User: At the centre of this site is an aspartate on a helix of the target, an M67 family metallopeptidase from the Terrabacteria group. The binder is a nanobody.

Target sequence: MIERARIVLPRALRDEIVVHARESAPRECCGLLFGDGEVVDRLVRGRNVHPTPETRYEIDPSQLRAALLETDDSDRSLVGIYHSHPATKPEPSYTDITNARWPAQVYVLTSLRSEPPDVFAYRITGGEARKIPIVER

Starting nanobody: EVQLVESGGGLVQTGDSLRLSCAASGSISSLRMMAWFRQAPGKQRELVARVREDGSIKYADFAKVRFTISRDTAKQTVYLQMSSLRPEDTAVYYCAVLRGFDKYWGQGTQVTVSS

Predicted structure:
């Protein structure tokens, strides 16, 4: 199992997550973070297809499958996913934790509750969330 | 956890053949893909060939004619038969397997093709 103790998230990609979150509010945004090991070098904006997108997210399954197939043939891996909290704190909710299915991937979360928006990263395993450092470049 | 052991690299001459093998062990019951990649000096690592769990195969354009990937599912071993080798095939060849969304990489085996 690849264990990521931090995520390297270039400033431009961190800023794109915030932009996506602002554009999507009051709906949650979501997306995919690709790269090598802990280093992100590509962001793909996801479509949130959840029926109640103001408080939940679901990355469009067909988009997710297409991105994974493309990634399988490259030297990239899925480093993480991101989503936003347009109105709530920058911590994974109970629902975020119980629905998490990707223990090896990093969950990046931005909250628009504060200005400037918070951006934090988590590992979610075994029903628990643990904050990990973001290294910006 | 997945461990990969590559073998079969070496120094050969233009026109020679080599067979690379890679055995996977550890937590390997759910591998979605086994693949060969290569990295020449100063270049990015690139796909050579891959085989999916359902048996579907893809080759990079440079590999379609001269290279053959195959898989022994019982041994969880992937092979790359390389024929008519050229100096431009000189690279470190890496075995990769995909479990879930993560790739696991071998340490690589050097293939050097002299004139």
């Amino acid at each position: 199992m690849i264990e990521r103790a931090r995520i390297v998230l270039p400033r431009a990609l961190r800023d794109e997550i915030v932009v996506h979150a602002r554009e999507s509010a009051p709906r949650e945004c979501c997306g995919l973070l690709f790269g090598d090991g802990e280093v992100v070098d590509r962001l793909v904006r996801g479509r949130n297809v959840h029926p109640t997108p103001e408080t939940r997210y679901e990355i469009d399954p067909s988009q997710l499958r297409a991105a994974l197939l493309e990634t399988d043939d490259s030297d990239r891996s899925l480093v993480g996913i991101y989503h936003s909290h347009p109105a709530t704190k920058p911590e994974p909710s109970y629902t975020d934790i119980t629905n998490a299915r990707w223990p090896a991937q990093v969950y990046v979360l931005t909250s628009l509750r504060s200005e400037p928006p918070d951006v934090f990263a988590y590992r979610i395993t075994g029903g628990e969330a643990r904050k990990i450092p973001i290294v910006e470049r | 956890e997945v461990q990969l052991v590559e073998s079969g690299g070496g120094l050969v001459q233009t026109g020679d053949s080599l067979r690379l093998s890679c055995a996977a062990s550890g937590s390997i019951s759910s591998l979605r893909m086994m693949a060969w990649f290569r990295q020449a000096p100063g270049k990015q690592r690139e796909l050579v060939a891959r085989v999916r769990e359902d048996g579907s195969i893809k080759y990079a354009d440079f590999a379609k004619v001269r290279f053959t990937i195959s898989r022994d599912t019982a041994k969880q071993t992937v092979y790359l038969q390389m024929s008519s080798l050229r100096p431009e095939d000189t690279a470190v060849y890496y075995c990769a397997v995909l479990r879930g969304f993560d790739k696991y990489w071998g340490q690589g085996t050097q293939v050097t093709v002299s004139s």

How do the two meet?

Expert: Every structure and outcome here is computed, with no binding measurements involved. Numbering is sequential along each chain and follows no antibody scheme.

That aspartate, target Asp72, forms salt bridges with binder Arg32 and Arg52, while its neighbour Asp73 pairs with binder Arg50 and Lys58. In the nanobody's CDR3 loop, Phe101 rests against a largely hydrophobic patch, Asp102 meets the target's N-terminal stretch and Gln105, and Lys103 hydrogen-bonds to the target backbone.

User: Categorise the prediction for binder Leu98 to Glu: affinity-enhancing, affinity-reducing or affinity-neutral.

Expert: Affinity-neutral, as predicted, so the starting design remains the running best. This CDR3 leucine lies against target Asp72. Glutamate instead touches and hydrogen-bonds to target Thr71, but brings a negative charge near Asp72. Elsewhere, binder Arg32 reaches target Leu68 and binder Arg45 pairs with target Asp75, while binder Phe37 and Lys103 lose some contacts. The gains may offset those losses and the repulsion.

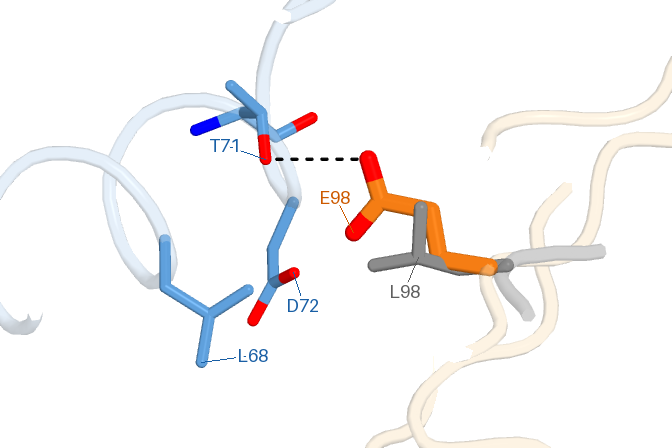
Binder Leu98 to Glu, with the old side chain gray, the new one orange, and target Leu68, Thr71 and Asp72 blue. Each close-up shows one of several predicted models, with close polar atoms joined by dashes; the text follows the consensus of the predictions, so the two can differ.

User: Would binder Arg32 to Glu be a predicted gain or loss for binding?

Expert: A large predicted loss. The CDR1 arginine forms a salt bridge with target Asp72, and with glutamate the nanobody has no reliably modelled placement. Repulsion between the two acids is plausible, though there are no new contacts to check this against.

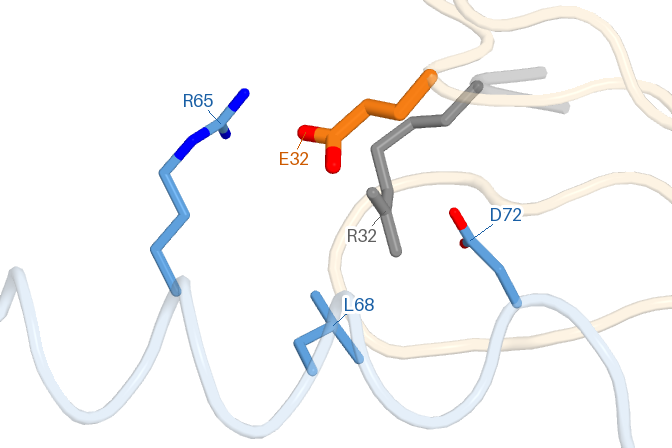
Binder Arg32 to Glu, with target Arg65, Leu68 and Asp72.

User: Would you expect binder Arg32 to Phe to loosen the hold on the target?

Expert: Yes, the modelled hold loosens greatly. Phenylalanine gives up the Asp72 salt bridge and lies against target Leu68 and Leu69. Other contacts appear, including a bridge from binder Arg50 to Asp72, while binder Lys103 lets go of that aspartate. Both replacements suggest that positive charge at position 32 matters in this design, and Arg32 stays.

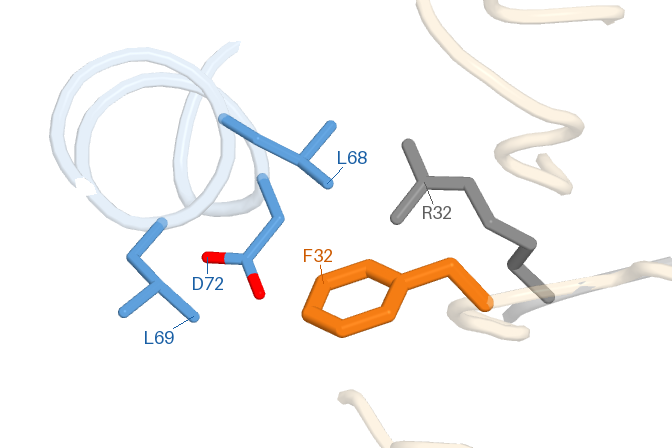
Binder Arg32 to Phe, beside target Leu68, Leu69 and Asp72.

User: Say whether binder Phe101 to Val hurts or helps predicted binding.

Expert: It helps in the prediction, and Val101 joins the running best. Phenylalanine touches target Leu68, Leu78, Trp102 and Gln105. Valine keeps the three hydrophobic partners and drops only the polar glutamine. A compact side chain probably fits this patch more comfortably than an aromatic ring.

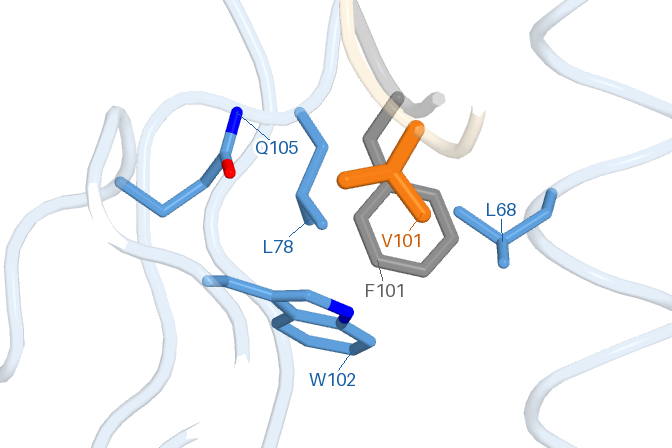
Binder Phe101 to Val, among target Leu68, Leu78, Trp102 and Gln105.

User: Is binder Val101 to Ile expected to hold the target more firmly than the running best does?

Expert: No, less firmly, by the prediction. Isoleucine keeps target Leu68 and Trp102 but trades Leu78 for Gln105. It is just one carbon larger than valine, which suggests that the patch is sensitive to shape as well as hydrophobicity.

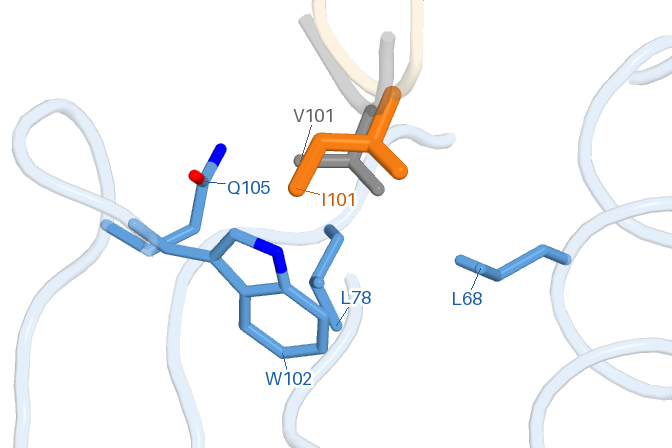
Binder Val101 to Ile, with target Leu68, Leu78, Trp102 and Gln105.

User: How would you categorise the computed effect of binder Arg52 to Leu on affinity?

Expert: It is computed to be affinity-reducing. This CDR2 arginine forms a salt bridge with target Asp72, whereas leucine makes no lasting contact with the target. It appears to lack both the reach and the charge for this acidic surface.

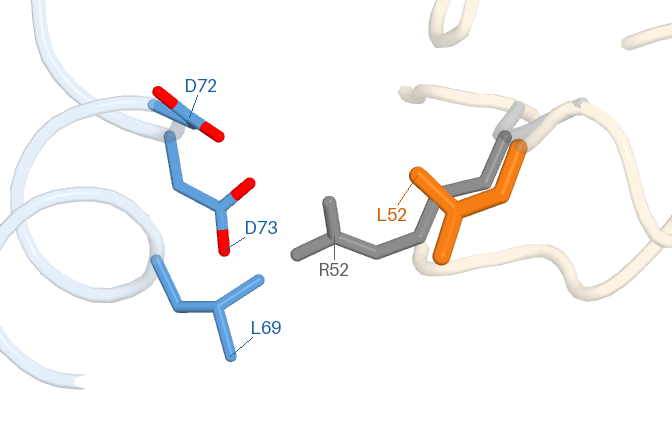
Binder Arg52 to Leu, with target Leu69, Asp72 and Asp73.

User: Is binder Leu98 to Arg a gain or a loss for modelled binding?

Expert: A modelled gain, so the running best now carries Arg98 and Val101. Leucine only rests against target Asp72, but arginine forms a salt bridge with it and also lies along target Leu68. Binder Arg52 adds packing and a backbone hydrogen bond at target Leu69, and binder Lys58 settles against target Asp73.

In exchange, binder Arg32 loses its bridge to Asp72, and binder Lys103 its hydrogen bond to that residue's backbone. Since glutamate here is roughly neutral, charge alone is an incomplete explanation. The benefit may come from the salt bridge and the added packing together.

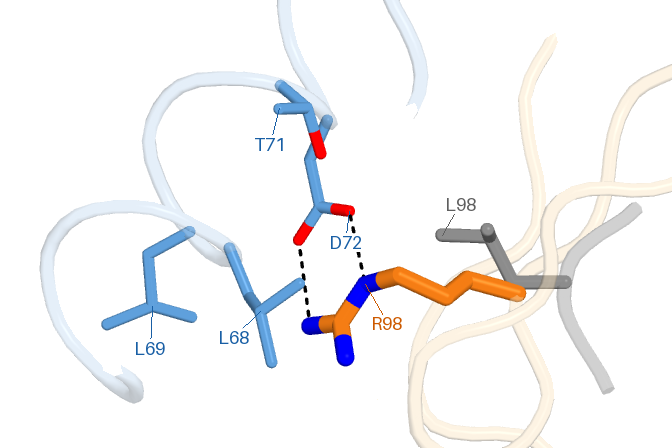
Binder Leu98 to Arg, beside target Leu68, Leu69, Thr71 and Asp72.

User: Would you expect binder Asp102 to Asn to loosen the hold?

Expert: No, the predicted hold is about the same, and Asp102 stays. In the running best, the aspartate touches target Ile2 and hydrogen-bonds to target Gln105. Asparagine loses the first contact but keeps the second, suggesting that a small hydrogen-bonding group matters more here than negative charge.

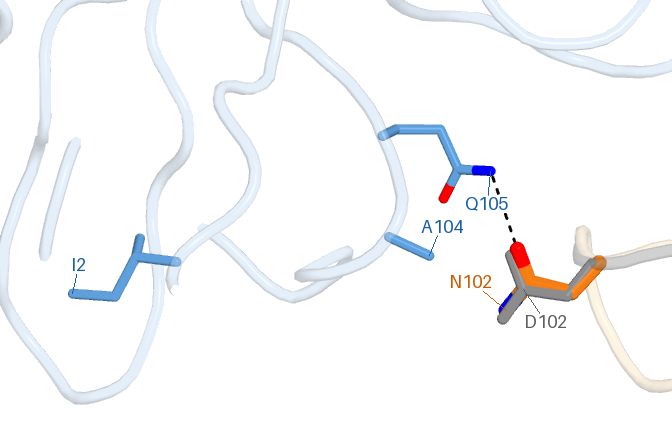
Binder Asp102 to Asn, with target Ile2, Ala104 and Gln105.

User: Does binder Arg50 to Pro hurt or help in the prediction?

Expert: It hurts predicted binding. The CDR2 arginine pairs with target Asp73, which proline only grazes. Binder Arg52 switches to Asp73, leaving target Asp72 and Leu69, while binder Arg98 gains packing against Asp72. Covering one aspartate thus seems to cost contacts at the other. Proline may also strain the local backbone.

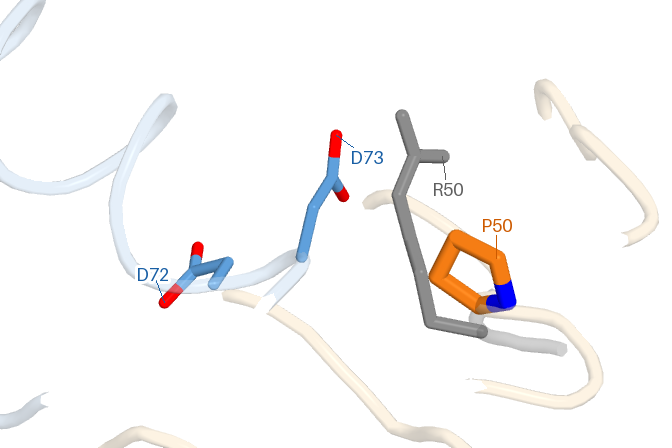
Binder Arg50 to Pro, with target Asp72 and Asp73.

User: I'm curious whether binder Asp102 to Trp leaves the target more firmly bound in the model.

Expert: No, far less firmly, as modelled. Aspartate contacts target Ile2 and Gln105, but with tryptophan no dependable arrangement of the complex emerges. The large ring may not fit where the small polar group sits, though no contacts are available to confirm that.

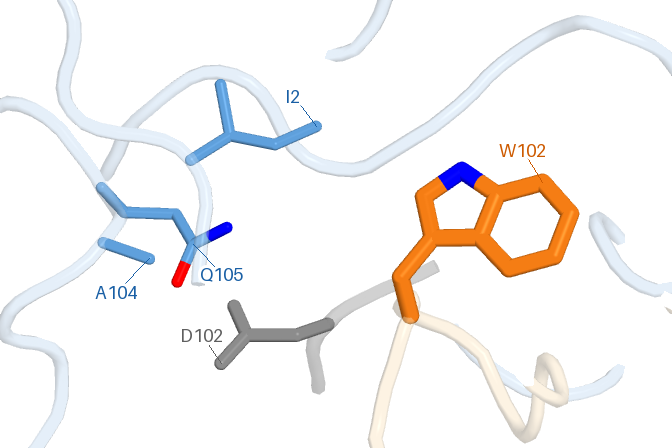
Binder Asp102 to Trp, with target Ile2, Ala104 and Gln105.

User: Which category of predicted affinity change fits binder Lys58 to Arg?

Expert: Affinity-neutral is the prediction, so Lys58 stays. This CDR2 lysine both leans on target Asp73 and forms a salt bridge with it. Arginine keeps only the bridge, so either positive side chain appears to serve.

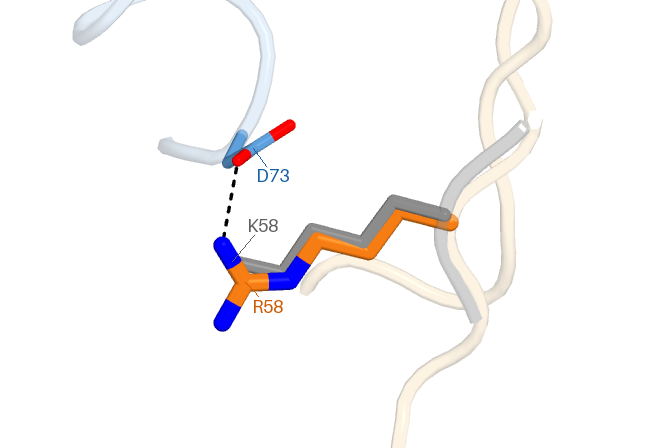
Binder Lys58 to Arg, beside target Asp73.

User: Would binder Met33 to Val be a computed gain or loss?

Expert: Neither one: computed binding is about level, and the running best keeps Met33. Both side chains rest against target Asp72 from CDR1, so the shorter valine apparently supplies what this contact needs.

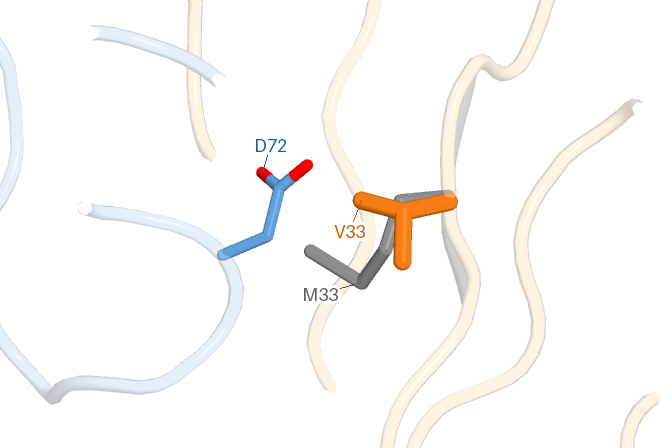
Binder Met33 to Val, beside target Asp72.

User: Is binder Val101 to Trp expected to loosen the hold?

Expert: Yes, it is expected to loosen. Tryptophan keeps target Leu68 and Trp102 and reaches target Leu64, but loses Leu78. As with the original phenylalanine, a large ring seems to suit this patch less well than valine does.

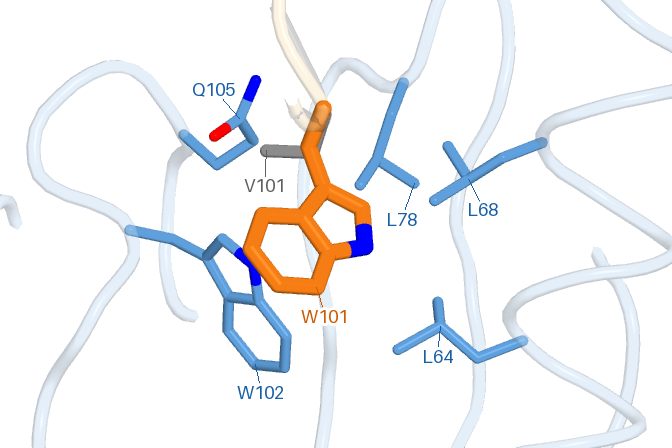
Binder Val101 to Trp, among target Leu64, Leu68, Leu78, Trp102 and Gln105.

User: Say whether binder Asp102 to Phe hurts or helps modelled binding.

Expert: It hurts modelled binding badly. Phenylalanine touches target Ala104 in place of Ile2 and cannot make the hydrogen bond to target Gln105. Binder Arg50 gains a contact with target Asp72, but that apparently does little to offset exchanging a polar link for a bulky ring.

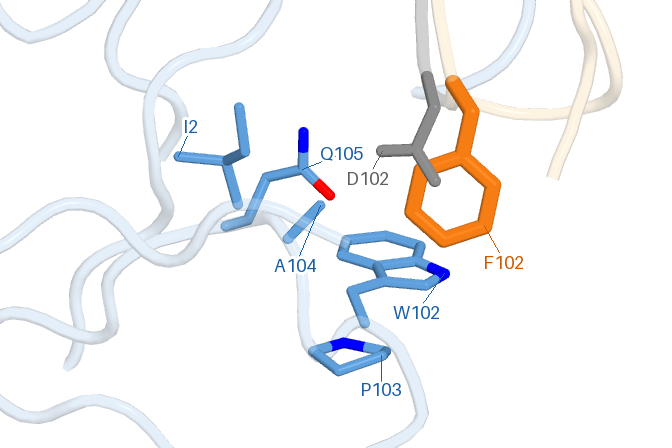
Binder Asp102 to Phe, with target Ile2, Trp102, Pro103, Ala104 and Gln105.

User: Does binder Asp102 to Tyr give a firmer predicted hold than the running best?

Expert: No, the predicted hold is much weaker. The complex has no trustworthy structure in this round, so what replaces the contacts with target Ile2 and Gln105 is unknown. Tyrosine can hydrogen-bond, but its hydroxyl probably sits too far out to stand in for aspartate.

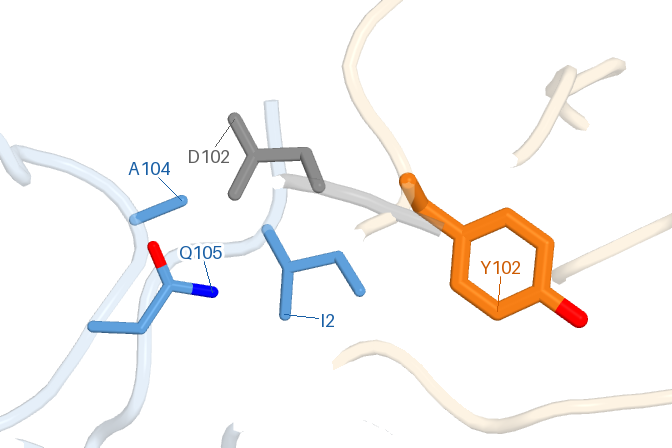
Binder Asp102 to Tyr, with target Ile2, Ala104 and Gln105.

User: Categorise the expected effect of binder Asp102 to Ile.

Expert: It is expected to be affinity-reducing, though less severely than the aromatic mutations. Isoleucine touches target Ala104 and gives up Ile2 and the Gln105 hydrogen bond. Taken together, the variants here suggest that losing that bond is costly and that extra bulk adds to the cost.

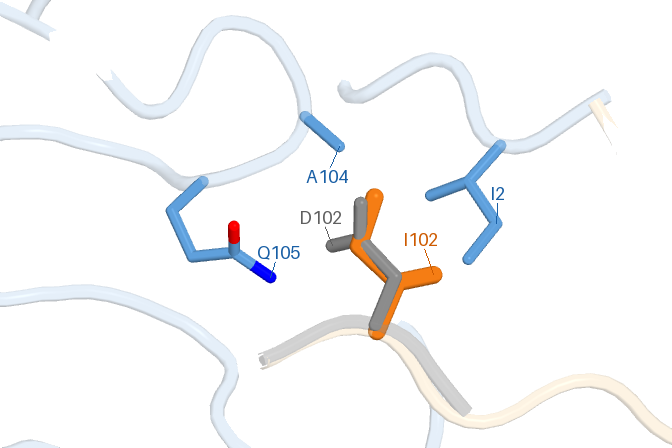
Binder Asp102 to Ile, with target Ile2, Ala104 and Gln105.

User: Would binder Val101 to Ser be a gain or a loss in the prediction?

Expert: A predicted loss. Of valine's partners on the target, serine keeps Leu68 and loses Leu78 and Trp102. It is probably too small and too polar to cover the hydrophobic patch.

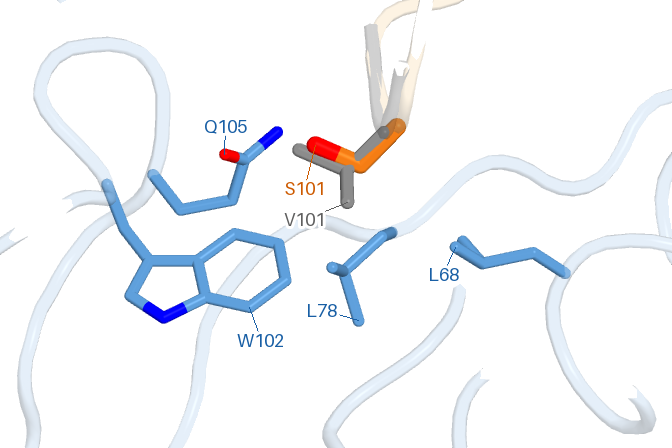
Binder Val101 to Ser, with target Leu68, Leu78, Trp102 and Gln105.

User: Which design comes out best overall?

Expert: The nanobody carrying two mutations, Leu98 to Arg and Phe101 to Val. It is predicted to bind far better than the starting design, and its interface is modelled with confidence.

Final sequence: EVQLVESGGGLVQTGDSLRLSCAASGSISSLRMMAWFRQAPGKQRELVARVREDGSIKYADFAKVRFTISRDTAKQTVYLQMSSLRPEDTAVYYCAVRRGVDKYWGQGTQVTVSS

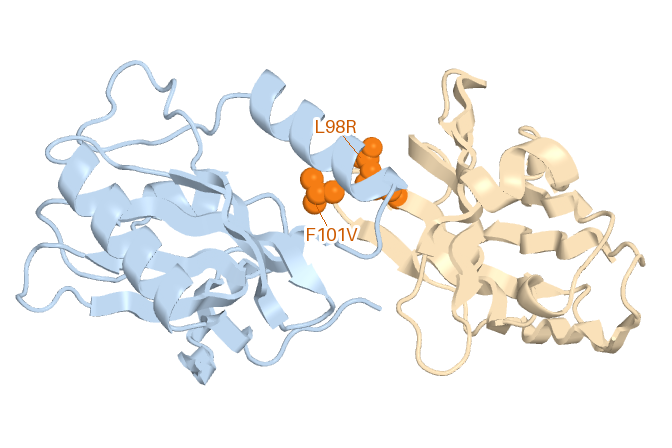
The whole final complex, with the target pale blue, the binder pale orange and the side chains that differ from the start as orange spheres.

User: What does this target want from a binder?

Expert: The predictions favor long, positive side chains around its two acidic helix residues: binder Arg52 and Arg98 at target Asp72, and binder Arg50 with lysine or arginine at position 58 at target Asp73. Binder Arg32 is also favored, although its replacements both precede Arg98, after which its salt bridge is absent.

In CDR3, they favor compact, hydrophobic valine at position 101, against target Leu68, Leu78 and Trp102, and aspartate or asparagine at position 102, hydrogen-bonded to target Gln105. Binder position 33 accepts methionine or valine. Binder Lys103 bonds to the target backbone, and framework residues Phe37, Leu47 and Trp105 cover the target from Asp73 to Asp75, but no round tests them.

The predictions argue against removing the binder's arginines around the acidic pair, against larger or polar side chains at position 101, and against hydrophobic residues at position 102, above all aromatic ones.